The target is a histidine kinase from Bacteroidota, or possibly a single domain of one. Such kinases typically relay signals in bacterial two-component systems.

Target sequence: MGLFDFLRKKKEIAQITDNDRQQFTDDMSANANLLVKQFKDDAKLDFTIESLREVDLIIKDSIGFYKKADPETKRKMIIKIGAYVFEVARKKFGGQYYWYNRLDQPILVTGQPEFEMSFLAYEKVRGCFENGKPNEISPVFEDYAVGIANKSTLMIV

The site is a mostly helical surface, and the starting design is a 79-residue minibinder that meets it with its first and third helices and nearby loops.

Starting design: ERIRIDEIPMSDGDAQNVIAFAQERYREYSKNGELSKEQLRELAREIFRELAKYTEGVSPEDLADAANQIVWFVERFPV

This is the structural model for those sequences.
């Protein structure tokens, strides 16, 4: 039993229809594009891997505000930035969104049916903010890309 | 260079109250669309006055910088 087969049996990953799957992708794209719109004068967010340096700078500059924000504002910051990171990955490598019930958040799974590579973009963004440690998005993305190249079945945390 | 919002000497609760005030004021200003530069300046002055209620010994320059930063972030991360 592989990692994702185990997670499905434990109901950690929700089953969704093809129509709901398209709506899921559309919602993720909308959240990512909201970041692009709101930072249009501050950052070149063109969904390239190189643009993840701009994401690192946005996080770095926002740590002070995040620390003093209320929980709902914190959640929205994480969702907006995490959705952008996921969309960079989806546009580069493909994949499909799933709801990860264990952490109540989306994940992108790339490589199906041959392999299932994933990472926890929302948790990584949250960690950057909570620990005051920017510049960790690009390294996680690099590990994800290496995992795809190796056709690995893994969830990078 | 600039003092960060989290470096202003006030309690976490007071800081959260100032940000919540700013978010509410931004929401009111933005009901009719994007804020004009004049509205952004007025919002910054309101936030400056709110910050001043919760702080002692912070220079007016640092409070103004913090107020402008709060405006910038509230525009980009509204509730």
């Amino acid at each position: 039993m592989g990692l994702f087969d185990f997670l499905r049996k434990k109901k950690e990953i929700a089953q969704i229809t093809d129509n709901d799957r398209q709506q899921f992708t559309d919602d993720m794209s909308a959240n990512a594009n909201l970041l692009v719109k709101q930072f249009k004068d501050d950052a070149k967010l063109d969904f390239t891997i190189e643009s993840l340096r701009e994401v690192d700078l946005i996080i770095k500059d926002s740590i002070g505000f995040y620390k003093k924000a209320d929980p709902e504002t914190k959640r929205k910051m994480i969702i907006k930035i995490g959705a952008y990171v996921f969309e960079v990955a989806r546009k580069k490598f493909g994949g499909q969104y799933y709801w990860y019930n264990r952490l109540d958040q989306p994940i992108l799974v790339t490589g199906q049916p041959e392999f299932e590579m994933s990472f926890l973009a929302y948790e990584k963004v949250r960690g950057c903010f909570e620990n005051g440690k920017p510049n960790e998005i690009s390294p996680v993305f690099e590990d994800y890309a290496v995992g795809i190249a190796n056709k690995s079945t893994l969830m990078i945390v | 260079e600039r003092i960060r919002i989290d470096e202003i000497p006030m309690s976490d609760g007071d800081a959260q109250n100032v940000i919540a005030f700013a978010q509410e004021r931004y929401r009111e200003y933005s009901k009719n669309g994007e804020l004009s530069k004049e509205q952004l300046r007025e919002l910054a002055r309101e936030i400056f006055r709110e910050l001043a209620k919760y702080t002692e010994g912070v220079s007016p320059e640092d409070l103004a910088d913090a107020a402008n930063q709060i405006v910038w972030f509230v525009e980009r991360f509204p509730v």

On the target, the site includes the nonpolar side chains of F39, F65 and M77, the acidic D42, D61 and D70, and the basic K40, K67, K68 and K80. All structures and binding outcomes described here are computational estimates, and none has been measured. Each variant is built on the template, the best design up to that point, and is compared with it. Changes always refer to binder residues.

## Variant 1: F73R

In the binder's third helix, F73 lies against target residues D61, S62 and F65. Replacing it with arginine is predicted to be damaging, so the template stays.

The variant has no reliable bound pose from which to read contacts. Arginine could in principle pair with the target's D61, but a flexible, charged chain is probably a poor substitute for a flat ring beside F65.

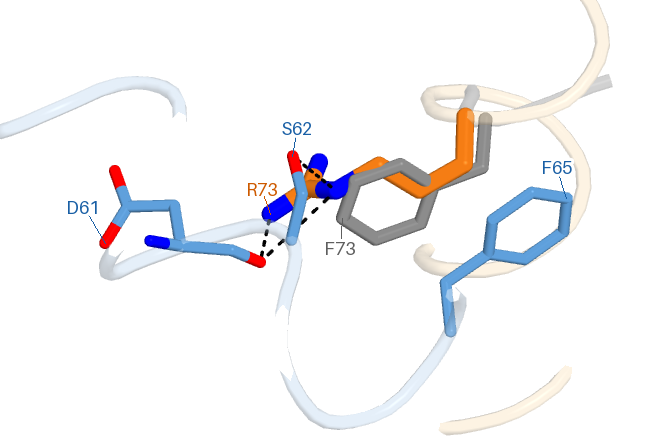
F73R near target D61, S62 and F65, with the old side chain in gray, the new one in orange and target residues in blue. Only one of the repeated predictions is pictured each time, with dashes for its possible hydrogen bonds; the text counts only contacts that most of the models share.

## Variant 2: E7Q/I70T

Neither E7, in the binder's opening loop, nor I70, in its third helix, makes a steady contact with the target. The variant ranks about level with the template and is not adopted.

The new side chains also stay clear of the target. Binder I5 loses its packing on target F65, and binder D6 its salt bridge to target K67, with no evident net cost.

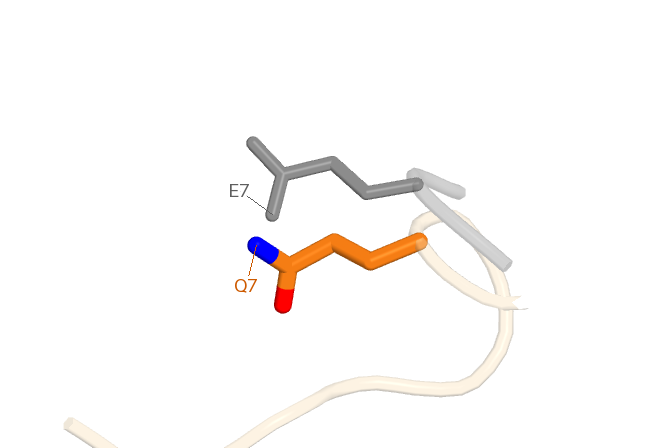
E7Q, with no target residue close enough to be drawn.

## Variant 3: W72R

The binder's W72, in the third helix, rests on target F39 and D42. With arginine in its place, the design ranks lower and the change is dropped.

No dependable pose emerges. As at position 73, a nearby target aspartate is not enough to make arginine useful. The likely loss is the broad ring surface that tryptophan lays against F39.

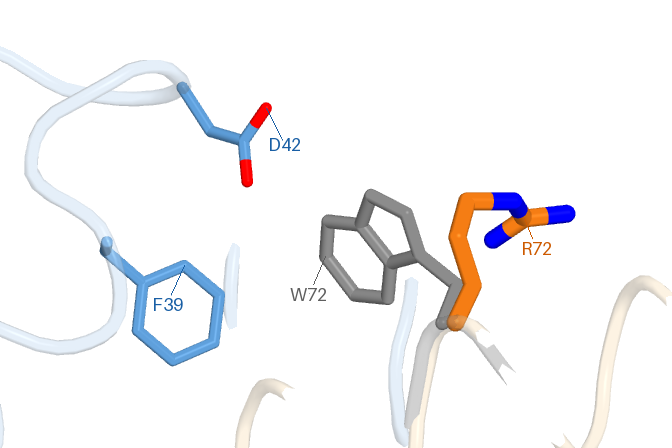
W72R beside target F39 and D42.

## Variant 4: F73Y

This change returns to binder F73, which covers target D61, S62 and F65, and adds a hydroxyl to its ring. Tyrosine is predicted to be tolerated, with no clear gain, and the template keeps phenylalanine.

Y73 preserves the packing and forms a hydrogen bond to the backbone of target D61. Set beside F73R, this suggests that the ring is what matters. An added hydrogen bond may bring little when the groups involved must first give up their bonds to water.

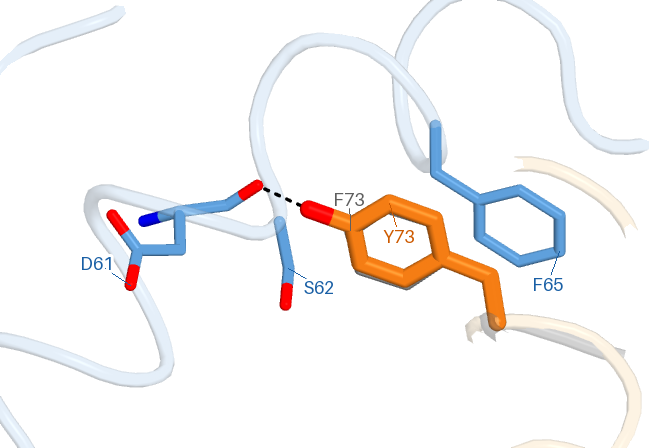
F73Y with target D61, S62 and F65.

## Variant 5: Q23M/D62E

Q23, in the binder's first helix, forms a hydrogen bond with target T73, while D62 in the third helix has no lasting target contact. The pair ranks below the template and is set aside.

M23 packs against T73 but cannot replace the hydrogen bond, and E62 remains out of contact. Other contacts shift: binder W72 gains a hydrogen bond to target D42, for example, while binder I19 leaves target F65. Losing a polar partner for T73 may be the cost, though the two changes cannot be separated.

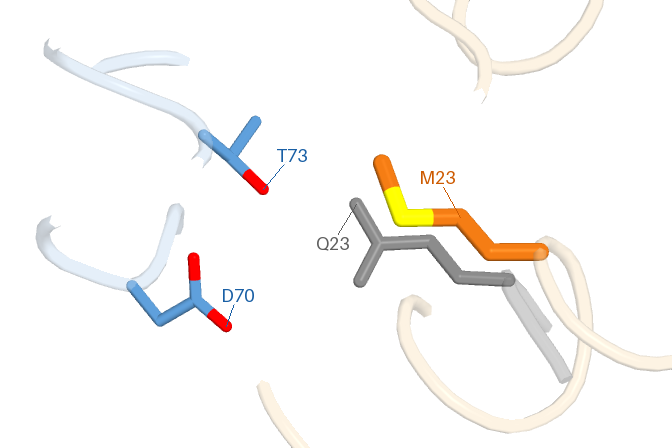
Q23M near target D70 and T73.

## Variant 6: A52K

A52 sits in the binder's second helix and has no steady contact with the target. Lysine here is predicted to be advantageous, and this variant becomes the template.

K52 makes no steady target contact either, so the interface does not explain the gain. An effect on the binder's own helix or overall charge is possible.

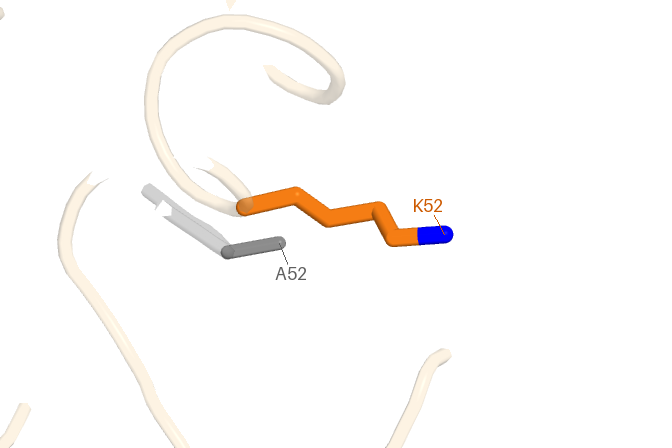
A52K, with no target residue within drawing range.

## Variant 7: Q16D/E34W

In the current template, Q16 of the first helix only grazes target K68, A69 and D70, and E34 in a binder loop just brushes target K40. Changing both sends the design far down the ranking, and neither change is kept.

The bound arrangement becomes too uncertain to interpret. Aspartate would put a negative charge near the target's D70, while tryptophan would replace a charge complementary to K40 with a bulky ring. Either could be responsible.

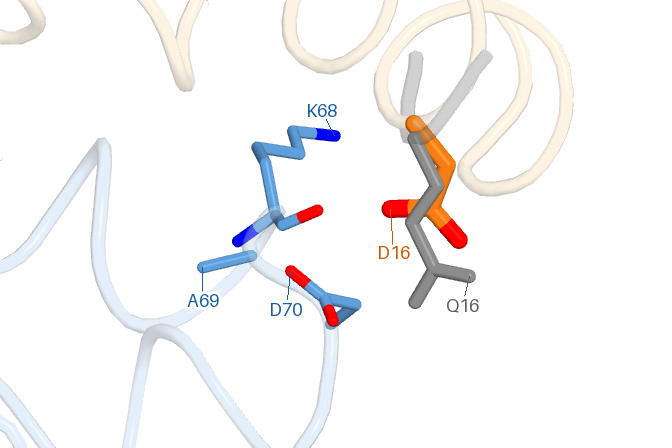
Q16D beside target K68, A69 and D70.

## Variant 8: I5L/R76Q

I5, in the binder's opening loop, contacts target F65. R76, in the third helix, lies on target F39 and forms a salt bridge with D42. The combination is predicted to be severely damaging, leaving the template unchanged.

Again there is no trustworthy pose. Glutamine lacks the charge needed for the salt bridge, which is a plausible cause, but leucine's different branching could also disturb the loop's fit.

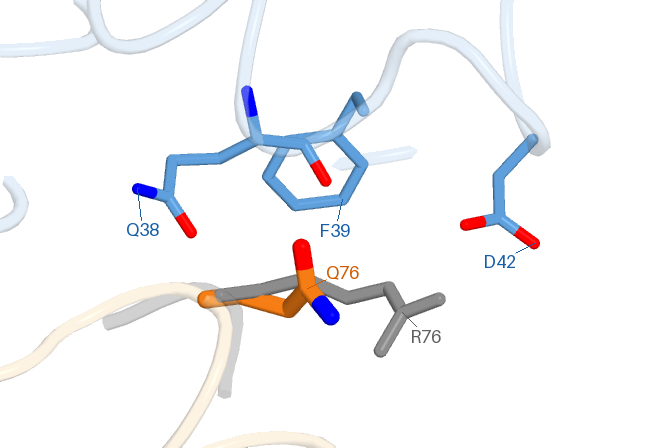
R76Q with target Q38, F39 and D42.

## Variant 9: R76M/F77I

Here the binder's R76, partner to target F39 and D42, changes along with its loop neighbor F77, which nestles against target F39, F65 and M77. This variant ranks far lower and is discarded.

Its placement on the target cannot be predicted with confidence. Both replacements are hydrophobic, but methionine cannot form a salt bridge and isoleucine offers less reach and no flat face. General greasiness seems insufficient for this patch.

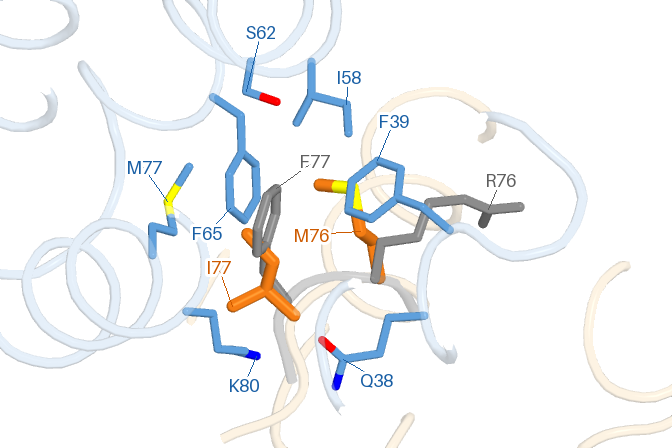
R76M/F77I laid onto the earlier design's pose, with target Q38, F39, I58, S62, F65, M77 and K80.

## Variant 10: Q16Y/R76M

Binder Q16 sits lightly against target K68, A69 and D70, and binder R76 packs on F39 while pairing with D42. Tyrosine and methionine at these positions are predicted to do great damage, so the template holds.

This time the contacts can be read. Y16 packs on target A69 and D70, and M76 on Q38 and F39, with no salt bridge to D42. Binder D6 also loses its salt bridge to target K67. The added packing apparently fails to make up for the missing charge pairs, although Y16 may carry a cost of its own.

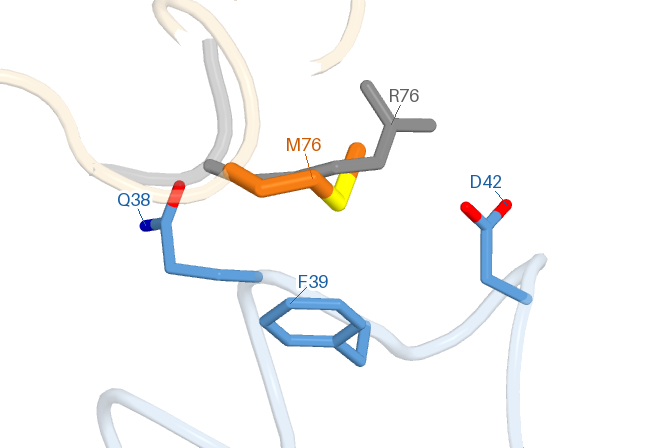
R76M near target Q38, F39 and D42.

## Variant 11: D12L/A15F

These positions lie about a turn apart in the binder's first helix. D12 forms a salt bridge with target K68, and A15 touches the same lysine. The variant ranks higher, and both changes enter the template.

L12 packs on K68, while F15 spans K68 and target F65. Binder D6, Q16 and R76 gain hydrogen bonds involving backbone atoms, the first two with target K68 and the last with K80, though binder Q23 loses its bond to target T73.

Lysine has a long hydrocarbon stem beneath its charged tip. Covering that stem and the neighboring F65 ring is probably worth more than an exposed salt bridge, but this variant cannot divide the credit between the changes.

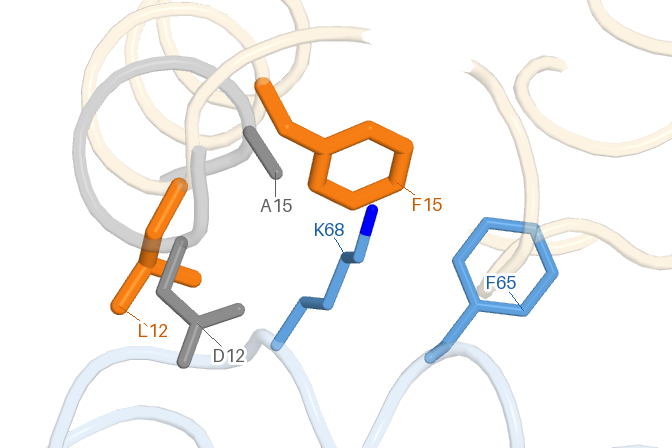
D12L/A15F against target F65 and K68.

## Variant 12: R76H/F77Y

Binder R76 now packs on target F39 and D42, keeps its salt bridge to D42 and has a backbone hydrogen bond with K80. Binder F77 contacts target F39, M77 and K80. The doubly changed design falls well below the template and is not carried forward.

H76 still packs on F39 and D42, but an ordinary hydrogen bond replaces the salt bridge. Y77 retains its packing and adds a hydrogen bond to target S62, while binder D6 loses its backbone bond with target K68. Histidine is shorter than arginine and mostly uncharged, so the result fits a need for positive charge opposite D42. Burying tyrosine's hydroxyl could also contribute.

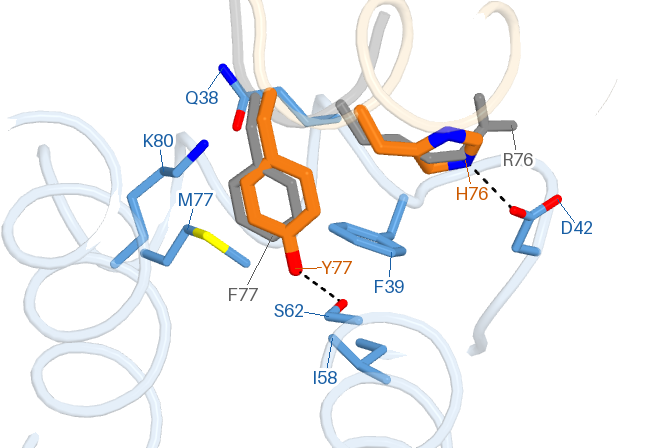
R76H/F77Y among target Q38, F39, D42, I58, S62, M77 and K80.

## Variant 13: I5V/Q69M

The binder's loop residue I5 lies on target G64 and F65, and Q69 in its third helix also touches F65. Together, the changes are predicted to be highly damaging, and both are rejected.

V5 and M69 keep the same partners, so their own contacts say little about the drop. Next door, binder D6 loses its packing on target K67 and its backbone bond with K68. The smaller valine may seat the loop less well, but an effect of methionine cannot be excluded.

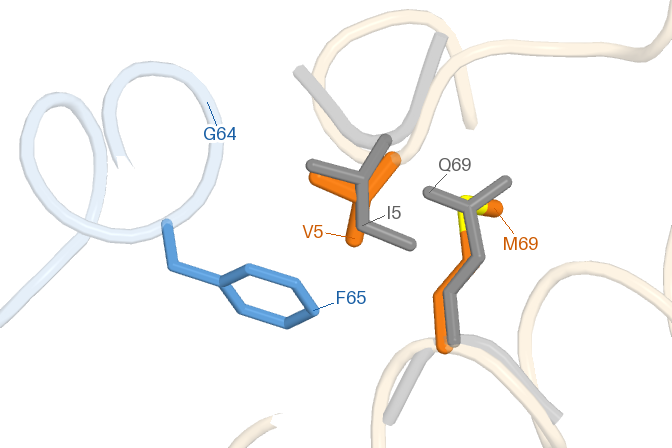
I5V/Q69M beside target G64 and F65.

## Variant 14: I19L/I70T

In this template, both I19 in the binder's first helix and I70 in its third touch target F65. The pair is predicted to be advantageous and becomes the new template.

T70 stays on F65, whereas L19 packs on target A69. Binder Q16 gains packing and a backbone-directed hydrogen bond at A69, and binder Q23 recovers its bond to target T73. Leucine's shape may let the first helix settle closer to the target's loop. I70T brought no gain in variant 2, but its companion change and template differed, so leucine cannot take sole credit.

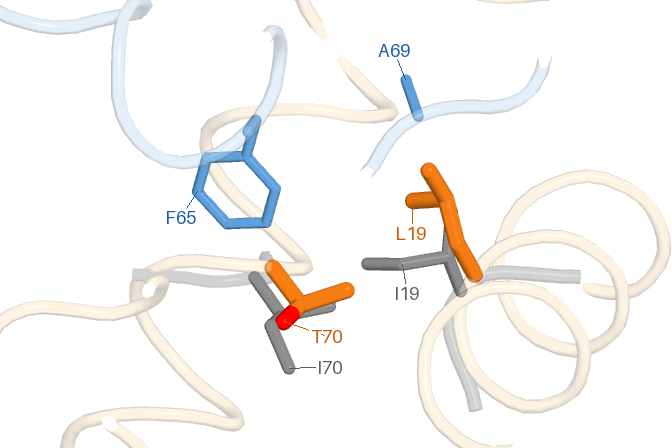
I19L/I70T with target F65 and A69.

## Variant 15: Q69R

Q69, in the binder's third helix, leans on target F65. Arginine leaves the ranking essentially unchanged, and glutamine is retained.

R69 packs on the same ring. Either side chain can probably offer its stem to F65 while leaving the polar end in water, so this position accepts a charge that positions 72 and 73 do not.

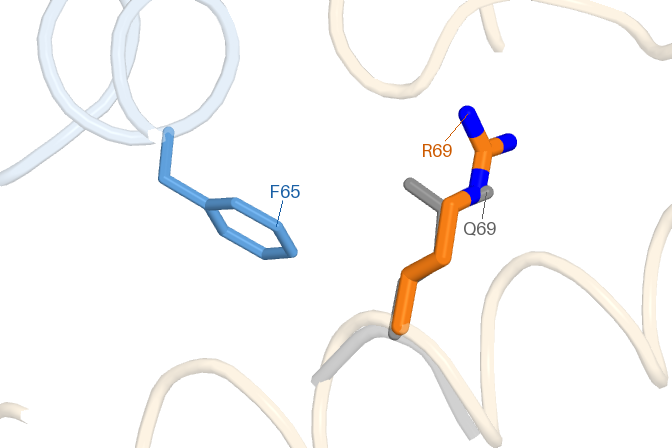
Q69R next to target F65.

## Variant 16: E7Q/F15A

Binder E7 has no steady target contact, while binder F15 bridges target F65 and K68. This variant ranks much lower, and the template stands.

Q7 remains out of contact, and A15 reaches only K68. Binder Q16 and L19 pick up packing on that lysine, but binder D6 loses its contact with target G64, its salt bridge to K67 and its backbone bond with K68. Since E7Q was tolerated alongside I70T in variant 2, removing the ring is the likelier cause.

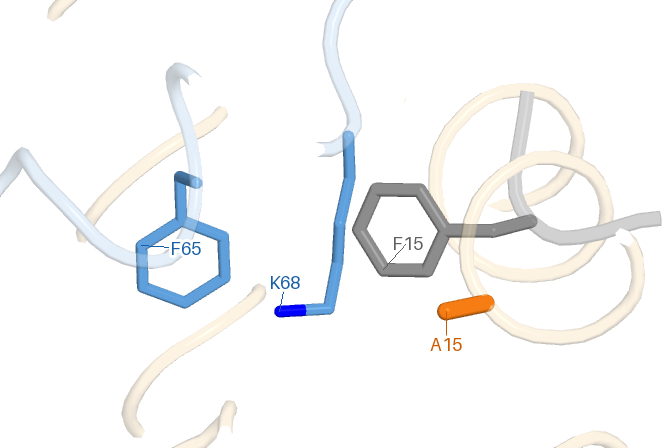
F15A with target F65 and K68.

## The resulting design

The best design overall is variant 14, which carries D12L, A15F, I19L, A52K and I70T. It ranks far above the starting design, and its interface is predicted with confidence.

Final sequence: ERIRIDEIPMSLGDFQNVLAFAQERYREYSKNGELSKEQLRELAREIFRELKKYTEGVSPEDLADAANQTVWFVERFPV

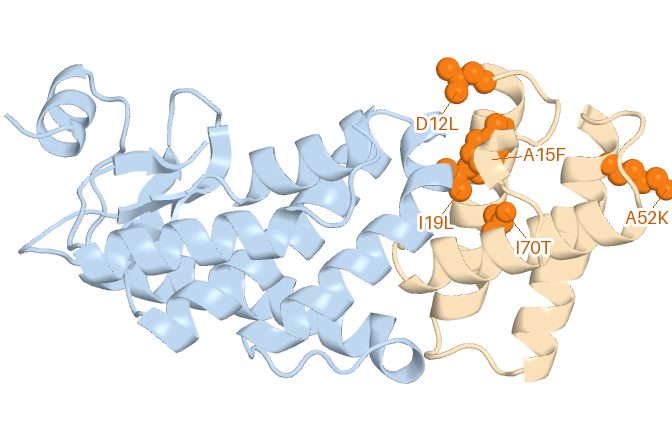
The whole final complex, with the target in pale blue, the binder in pale orange and side chains that differ from the start as orange spheres.

## What this target wants

The predictions favor a binder that covers two nonpolar patches. Around target F65 and the stem of K68, they favor leucine at binder position 12 and phenylalanine at 15, together with isoleucine at 5 and an aromatic ring, phenylalanine or tyrosine, at 73. Around target F39 and M77, they favor tryptophan at binder position 72 and phenylalanine at 77. Leucine at 19 and threonine at 70 are favored as a pair, and lysine at 52 helps for reasons the contacts do not reveal.

Polar partners border these patches: binder R76 for target D42, D6 for K67, E34 for K40, Q16 for the backbone of K68 and A69, and Q23 for T73. Of these, arginine at 76 has the most support. Every variant that replaces it ranks far lower, although each also carries a second change.

The predictions argue against arginine in place of the rings at 72 and 73, against shrinking position 15 back to alanine, and against giving up the positive charge opposite target D42. They also discourage treating similar side chains at 5 and 77 as safe swaps, or assuming that an extra hydrogen bond will improve predicted binding.